# Exploring a minibinder against a DUF2384 protein

The target, a DUF2384 domain-containing protein from Chromatiales: MTLAVATNNASKDKAMVLAKALFNAGRGLGLSQTLIGRIVGKNRSTITRSGVDPESQNGQLALLLVRCYRSLYALMDGNEEQMKHWMHTPNRHTGGIPAEQMLSVAGLVHVYDYLEAIRGKV

The starting 70-residue minibinder: MSALQKLLQSIYDRAKEALKQRDPAKTIALFQQFHKALRDNPGVTGTEENKAQMKELIKEFFRAATEPDQ

Predicted structure:
Amino acid sequence: MTLAVATNNASKDKAMVLAKALFNAGRGLGLSQTLIGRIVGKNRSTITRSGVDPESQNGQLALLLVRCYRSLYALMDGNEEQMKHWMHTPNRHTGGIPAEQMLSVAGLVHVYDYLEAIRGKV
Amino acid sequence: MSALQKLLQSIYDRAKEALKQRDPAKTIALFQQFHKALRDNPGVTGTEENKAQMKELIKEFFRAATEPDQ
């Protein structure tokens, strides 16, 4: 059905847009594509081939990671070297190394909540 | 100095002291109060110096978070 086909293409487009945003965020934070896959719970090659559906659990985790990137980017005036340093250095406020903390759902949410509290955006 | 500028300066001074005392929960709460004061007064101008000061304090807060353990 033409409408159903158009709807599926739009859903695929959103999934591929999120995948591109996710990999861009990972590159800016110094996270490998393999590590990103572990964080969002979806294999890197599957993300590349099929994208990440924003409405899925994997997509919700991907959105949190992208938002962490955007918050750090804003807070550090786009200095990606400082952002990578922050991500990979022990952090007494978050209680660990943020890149390692993000390997669990609880850790990803914790880092996200910390950044949003400082940024003060809704 | 306007009333809003005075309020923002007061919040900044308290946040700077909380950071100096290594109280991250209080420091974050004061960042949130600063942002709320701006949101509550969206038409008020003349706060660019207040915003610049707070931005630098937030960067200092980030640096303090990644200081090496002693």

The binder's second and third helices cover a largely hydrophobic target patch including Leu75, Met76, Trp86, Tyr114 and Ile118, bordered by loops carrying Asp77, Arg92 and His93. Every residue named here above 70 is the target's; the rest are the binder's.

All structures and binding effects are computed, with no experimental test. Each candidate modifies the baseline, the best design so far.

## A65R

Q: Ala65 rests against His93 and forms a backbone-to-backbone hydrogen bond with Arg92. How does arginine fare?

A: It ranks far lower, with no reliable binding pose. A long, positive side chain may crowd this loop and repel Arg92.

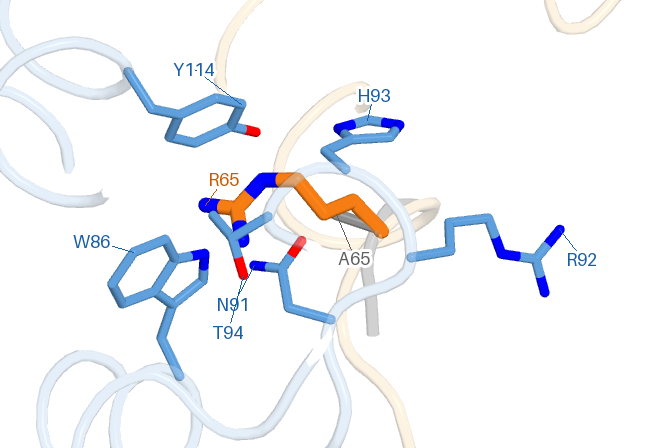
A65R (old side chain gray, new orange) overlaid on the baseline pose near target Arg92 and His93 (blue). In every panel, a dashed line is a polar contact in that particular model; a bond that most other predictions lack is treated as absent in the text.

## H35Q+F62W

Q: His35 hydrogen-bonds to the backbone of Ile118 and Arg119, while Phe62 fills the hydrophobic patch. What do glutamine and tryptophan do?

A: The pair is computed to be highly unfavorable, and docking becomes uncertain. Tryptophan may be too bulky, though either mutation could be responsible.

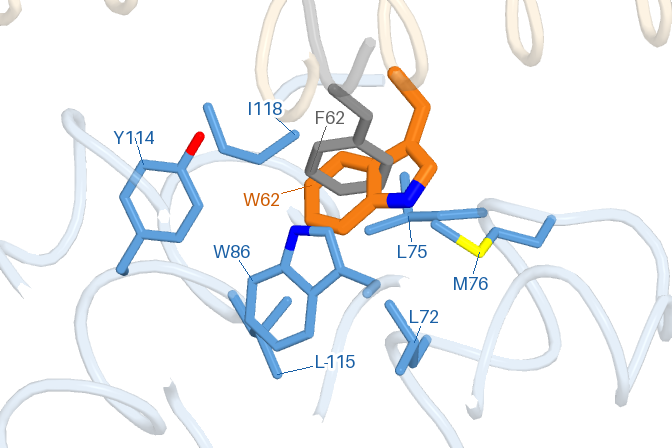
F62W among target Leu75, Met76, Trp86 and Ile118.

## Q32L+T66V

Q: Gln32 touches Ala117, and Thr66 meets Trp86 and Thr89. What if both become hydrophobic?

A: Binding is much less likely, by the model, which finds no convincing arrangement. One or both positions may need a polar group.

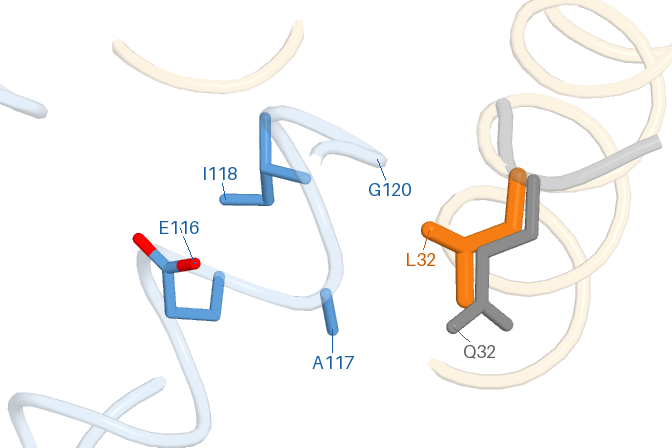
Q32L overlaid on the baseline pose near target Ala117 and Ile118.

## F62L+A65L

Q: Phe62 sits against Met76 and Trp86, and Ala65 against His93. Does leucine suit these positions?

A: This candidate is far inferior by the score and lacks a dependable pose. Branched side chains may fit poorly, but the two effects cannot be separated.

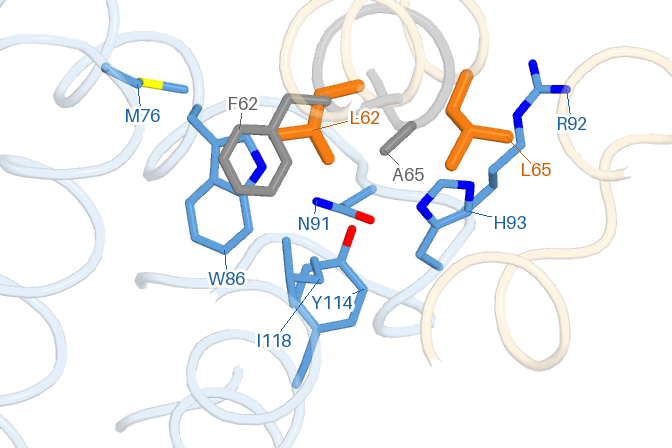
F62L+A65L overlaid on the baseline pose near target Met76, Trp86 and His93.

## R22F+F62Y

Q: Arg22 lies near the similarly charged Arg92, and Phe62 occupies the patch. What follows from phenylalanine at 22 and tyrosine at 62?

A: A much weaker binder is expected, with its placement unresolved. Burying tyrosine's hydroxyl could be costly, or Arg22 may matter despite its charge.

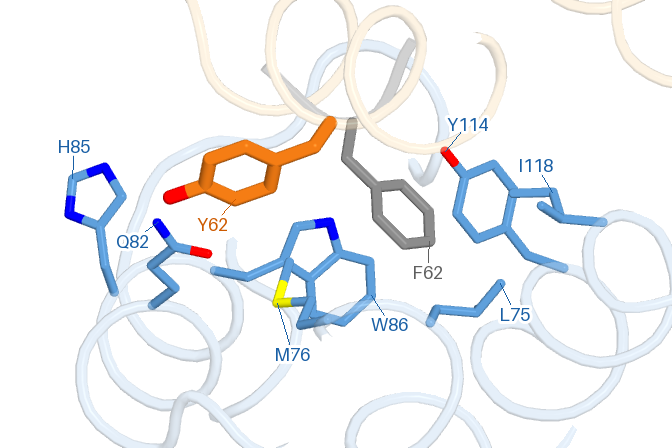
F62Y overlaid on the baseline pose near target Met76, Trp86 and Tyr114.

## F61M

Q: Phe61 nestles against His93, Tyr114 and Ile118. How does methionine compare?

A: It ranks far lower, and no trustworthy complex emerges. The neighboring target rings may favor a flat partner over a flexible chain.

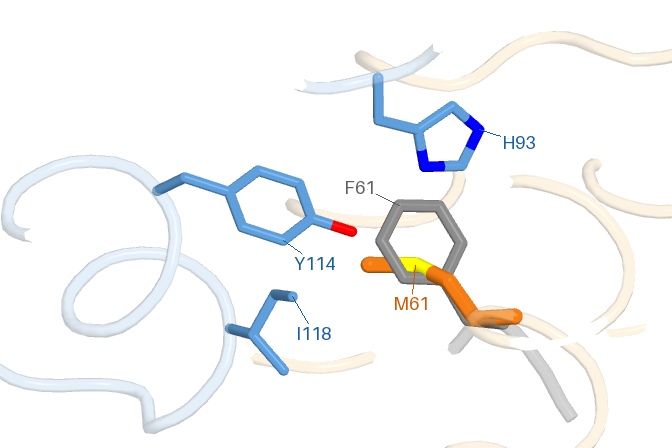
F61M beside target His93, Tyr114 and Ile118.

## A65T

Q: Ala65 adjoins Arg92 and His93. What does the slightly larger threonine do?

A: The mutation is computed to be strongly unfavorable, leaving the pose in doubt. Space may be tight, and threonine also suits helices less well than alanine.

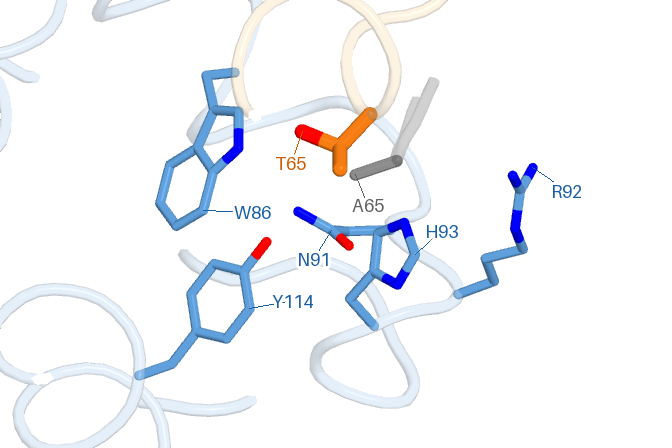
A65T near target Arg92 and His93.

## N50H+F61H

Q: Asn50 has no persistent target contact, while Phe61 touches His93, Tyr114 and Ile118. What happens with histidine at both?

A: The candidate ranks higher and becomes the baseline. His61 stays against His93 and hydrogen-bonds to Tyr114, and Lys55 gains packing against Asp77. His50 still makes no lasting contact. A polar ring at 61 plausibly explains the gain, though neither mutation is tested alone.

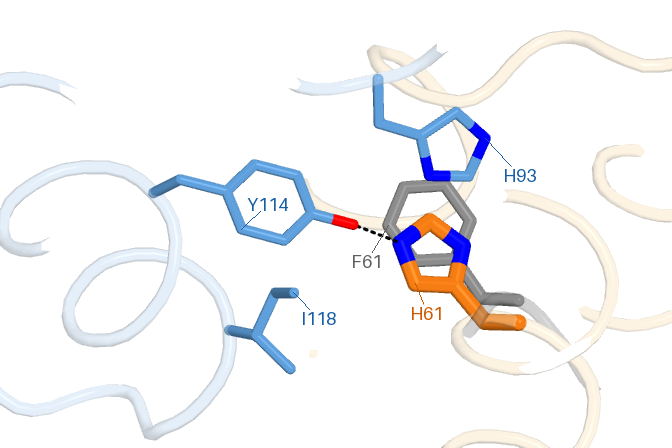
F61H beside target His93, Tyr114 and Ile118.

## K55E

Q: Lys55 forms a salt bridge with Asp77. What does reversing its charge do?

A: The result is far inferior by the score. Glu55 disengages from the target and, despite some new packing elsewhere, the Gln32–Ala117 and His61–Tyr114 hydrogen bonds disappear. Replacing attraction with repulsion probably unsettles the interface.

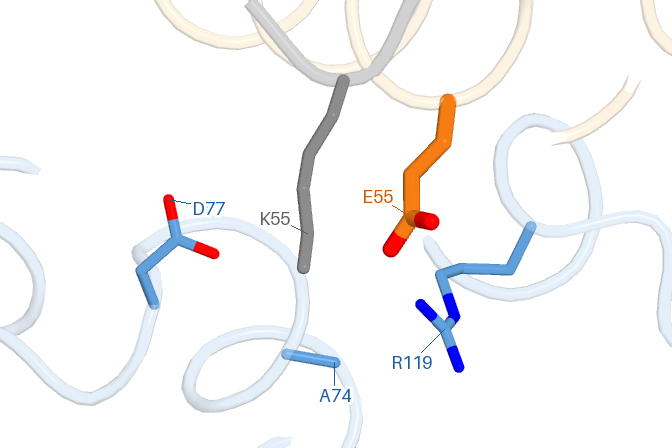
K55E near target Ala74, Asp77 and Arg119.

## A65E+E67M

Q: Ala65 and Glu67 both hydrogen-bond to Arg92 through their backbones. How do glutamate at 65 and methionine at 67 perform?

A: The model finds binding far less likely and cannot place the binder reliably. Glutamate could complement Arg92 but may not fit; methionine's share is unknown.

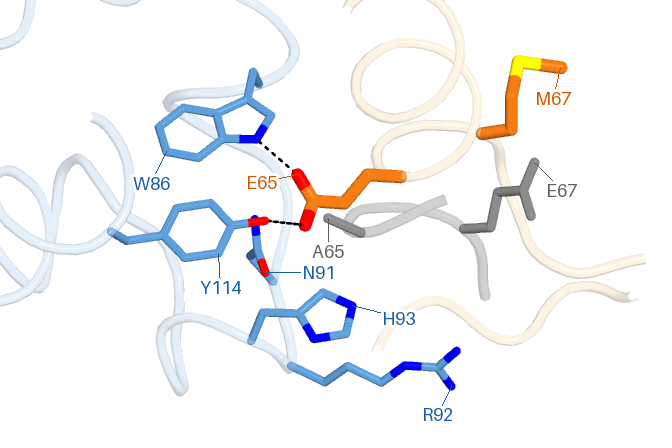
A65E+E67M near target Asn91, Arg92 and His93.

## K59R

Q: Lys59 also forms a salt bridge with Asp77. How does arginine compare?

A: It ranks lower. The bridge survives, but Lys55 loses its packing against Asp77, perhaps because the broader arginine tip crowds their shared partner.

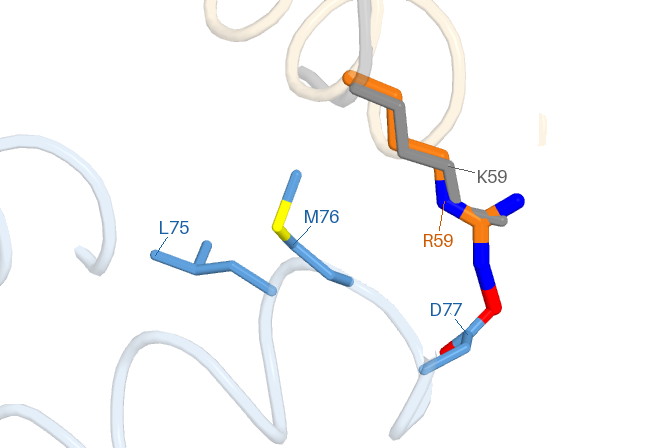
K59R beside target Leu75, Met76 and Asp77.

## F62M

Q: In this baseline, Phe62 touches Leu72, Leu75, Met76, Trp86, Leu115 and Ile118. What does methionine do there?

A: It is expected to give a much stronger binder and becomes the baseline. Met62 keeps Leu75, Met76 and Trp86, adds Tyr114 and lets go of the others, while Thr66 reaches Asn91. A flexible, unbranched chain may let the helix settle more comfortably.

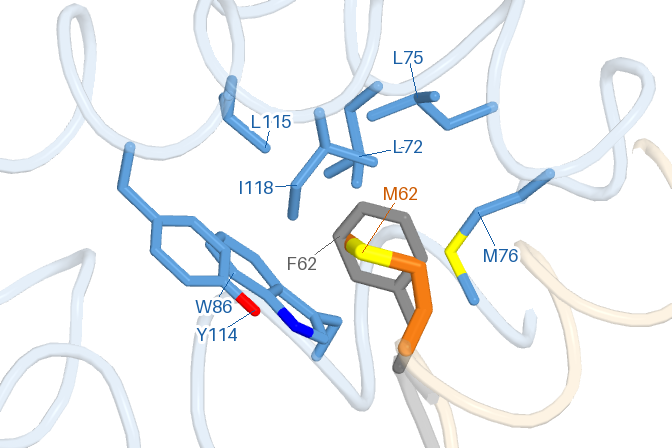
F62M among target Leu75, Met76, Trp86 and Tyr114.

## M62F+A65L

Q: Met62 lies in the patch and Ala65 beside His93. What if phenylalanine returns alongside leucine at 65?

A: The candidate ranks far lower, with no credible pose. It differs from the previous baseline only by A65L, so leucine appears disruptive beyond the cost of losing methionine.

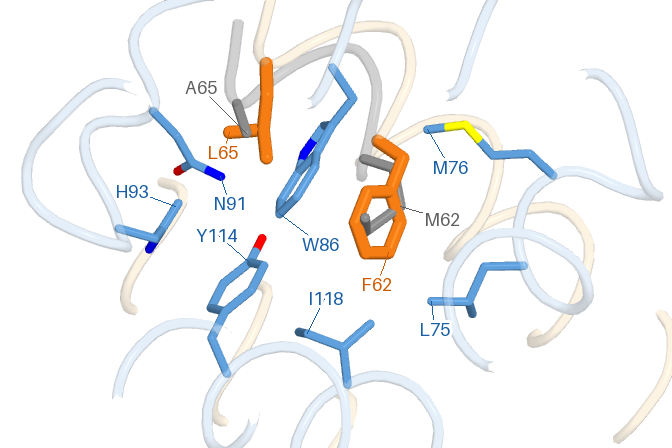
M62F+A65L near target Met76, Trp86 and His93.

## H35Y+T66L

Q: His35 bonds to the backbone of Ile118 and Arg119, and Thr66 touches Trp86, Thr89 and Asn91. How do tyrosine and leucine fare?

A: Together they are computed to be very unfavorable. Leu66 keeps the same neighbors, but Tyr35 only rests on Gly120, and Ile28 and Met62 lose Tyr114. The missing histidine hydrogen bonds are a plausible cause, though leucine may contribute.

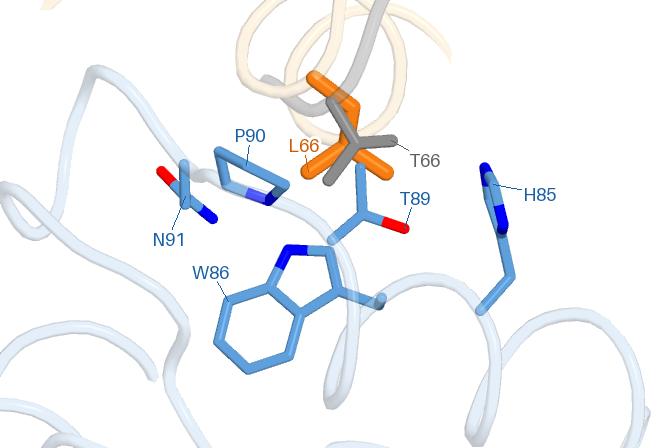
T66L beside target Trp86, Thr89 and Asn91.

## F31Y+K55A

Q: Phe31 leans on Ile118, and Lys55 pairs with Asp77. What comes of tyrosine at 31 and alanine at 55?

A: A weaker binder is expected. Tyr31 still meets Ile118, whereas Ala55 no longer engages the target. Losing the salt bridge is the likelier cause, consistent with K55E.

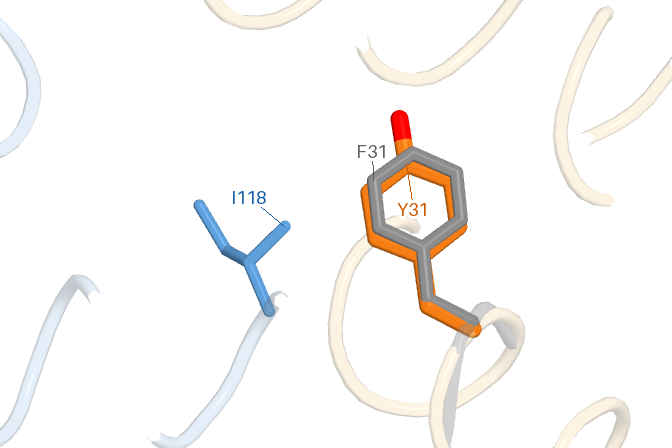
F31Y beside target Ile118.

## A65Y

Q: Ala65 sits against the Arg92–His93 loop. What does an aromatic ring do here?

A: It is far inferior by the score. Tyr65 keeps the backbone bond, hydrogen-bonds to His85 and touches Trp86, Thr89 and Asn91. However, Thr66 loses Thr89 and Asn91, and Met62 trades Tyr114 for Ile118. The ring seems to gain contacts by displacing its neighbors.

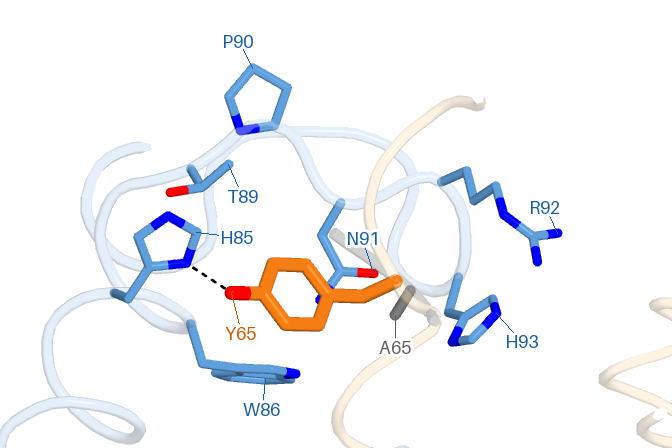
A65Y among target His85, Trp86, Thr89 and Asn91.

## E67N

Q: Glu67 hydrogen-bonds to Arg92 through its backbone. How does asparagine compare?

A: It ranks about the same, so the baseline stays. Asn67 only grazes Arg92, but the backbone of Gln70 picks up a hydrogen bond to it, possibly compensating.

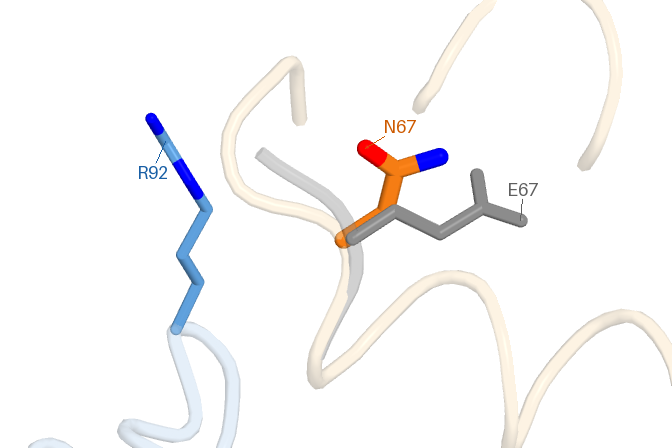
E67N near target Arg92.

## What this target wants

The best design, N50H+F61H+F62M, ranks far above the start and has a confidently predicted interface.

Its sequence: MSALQKLLQSIYDRAKEALKQRDPAKTIALFQQFHKALRDNPGVTGTEEHKAQMKELIKEHMRAATEPDQ

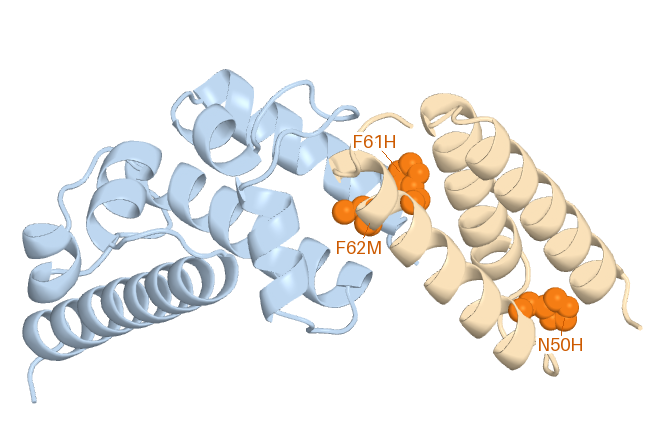
The final complex, with the target pale blue, the binder pale orange and mutated side chains as orange spheres.

The predictions favor a flexible hydrophobic side chain at binder position 62, where methionine meets the Leu75, Met76 and Trp86 patch. At 61 they favor a ring against His93, with histidine also bonding to Tyr114, although its benefit is not separated from N50H. Position 65 is best left as alanine, its backbone bonded to Arg92.

Around this core, the favored design keeps lysines at 55 and 59 for Asp77, hydrophobic Ile28 and Phe31 against Ile118, and Gln32 and His35 bonded to the target backbone. Thr66 stays beside Trp86, while position 67 tolerates asparagine.

The predictions argue against enlarging residue 65, using methionine at 61, putting a negative charge at 55 or swapping Lys59 for arginine. Tryptophan, tyrosine and leucine at 62, and replacements at 32, 35 and 66, also look risky, though they appear only in paired mutations.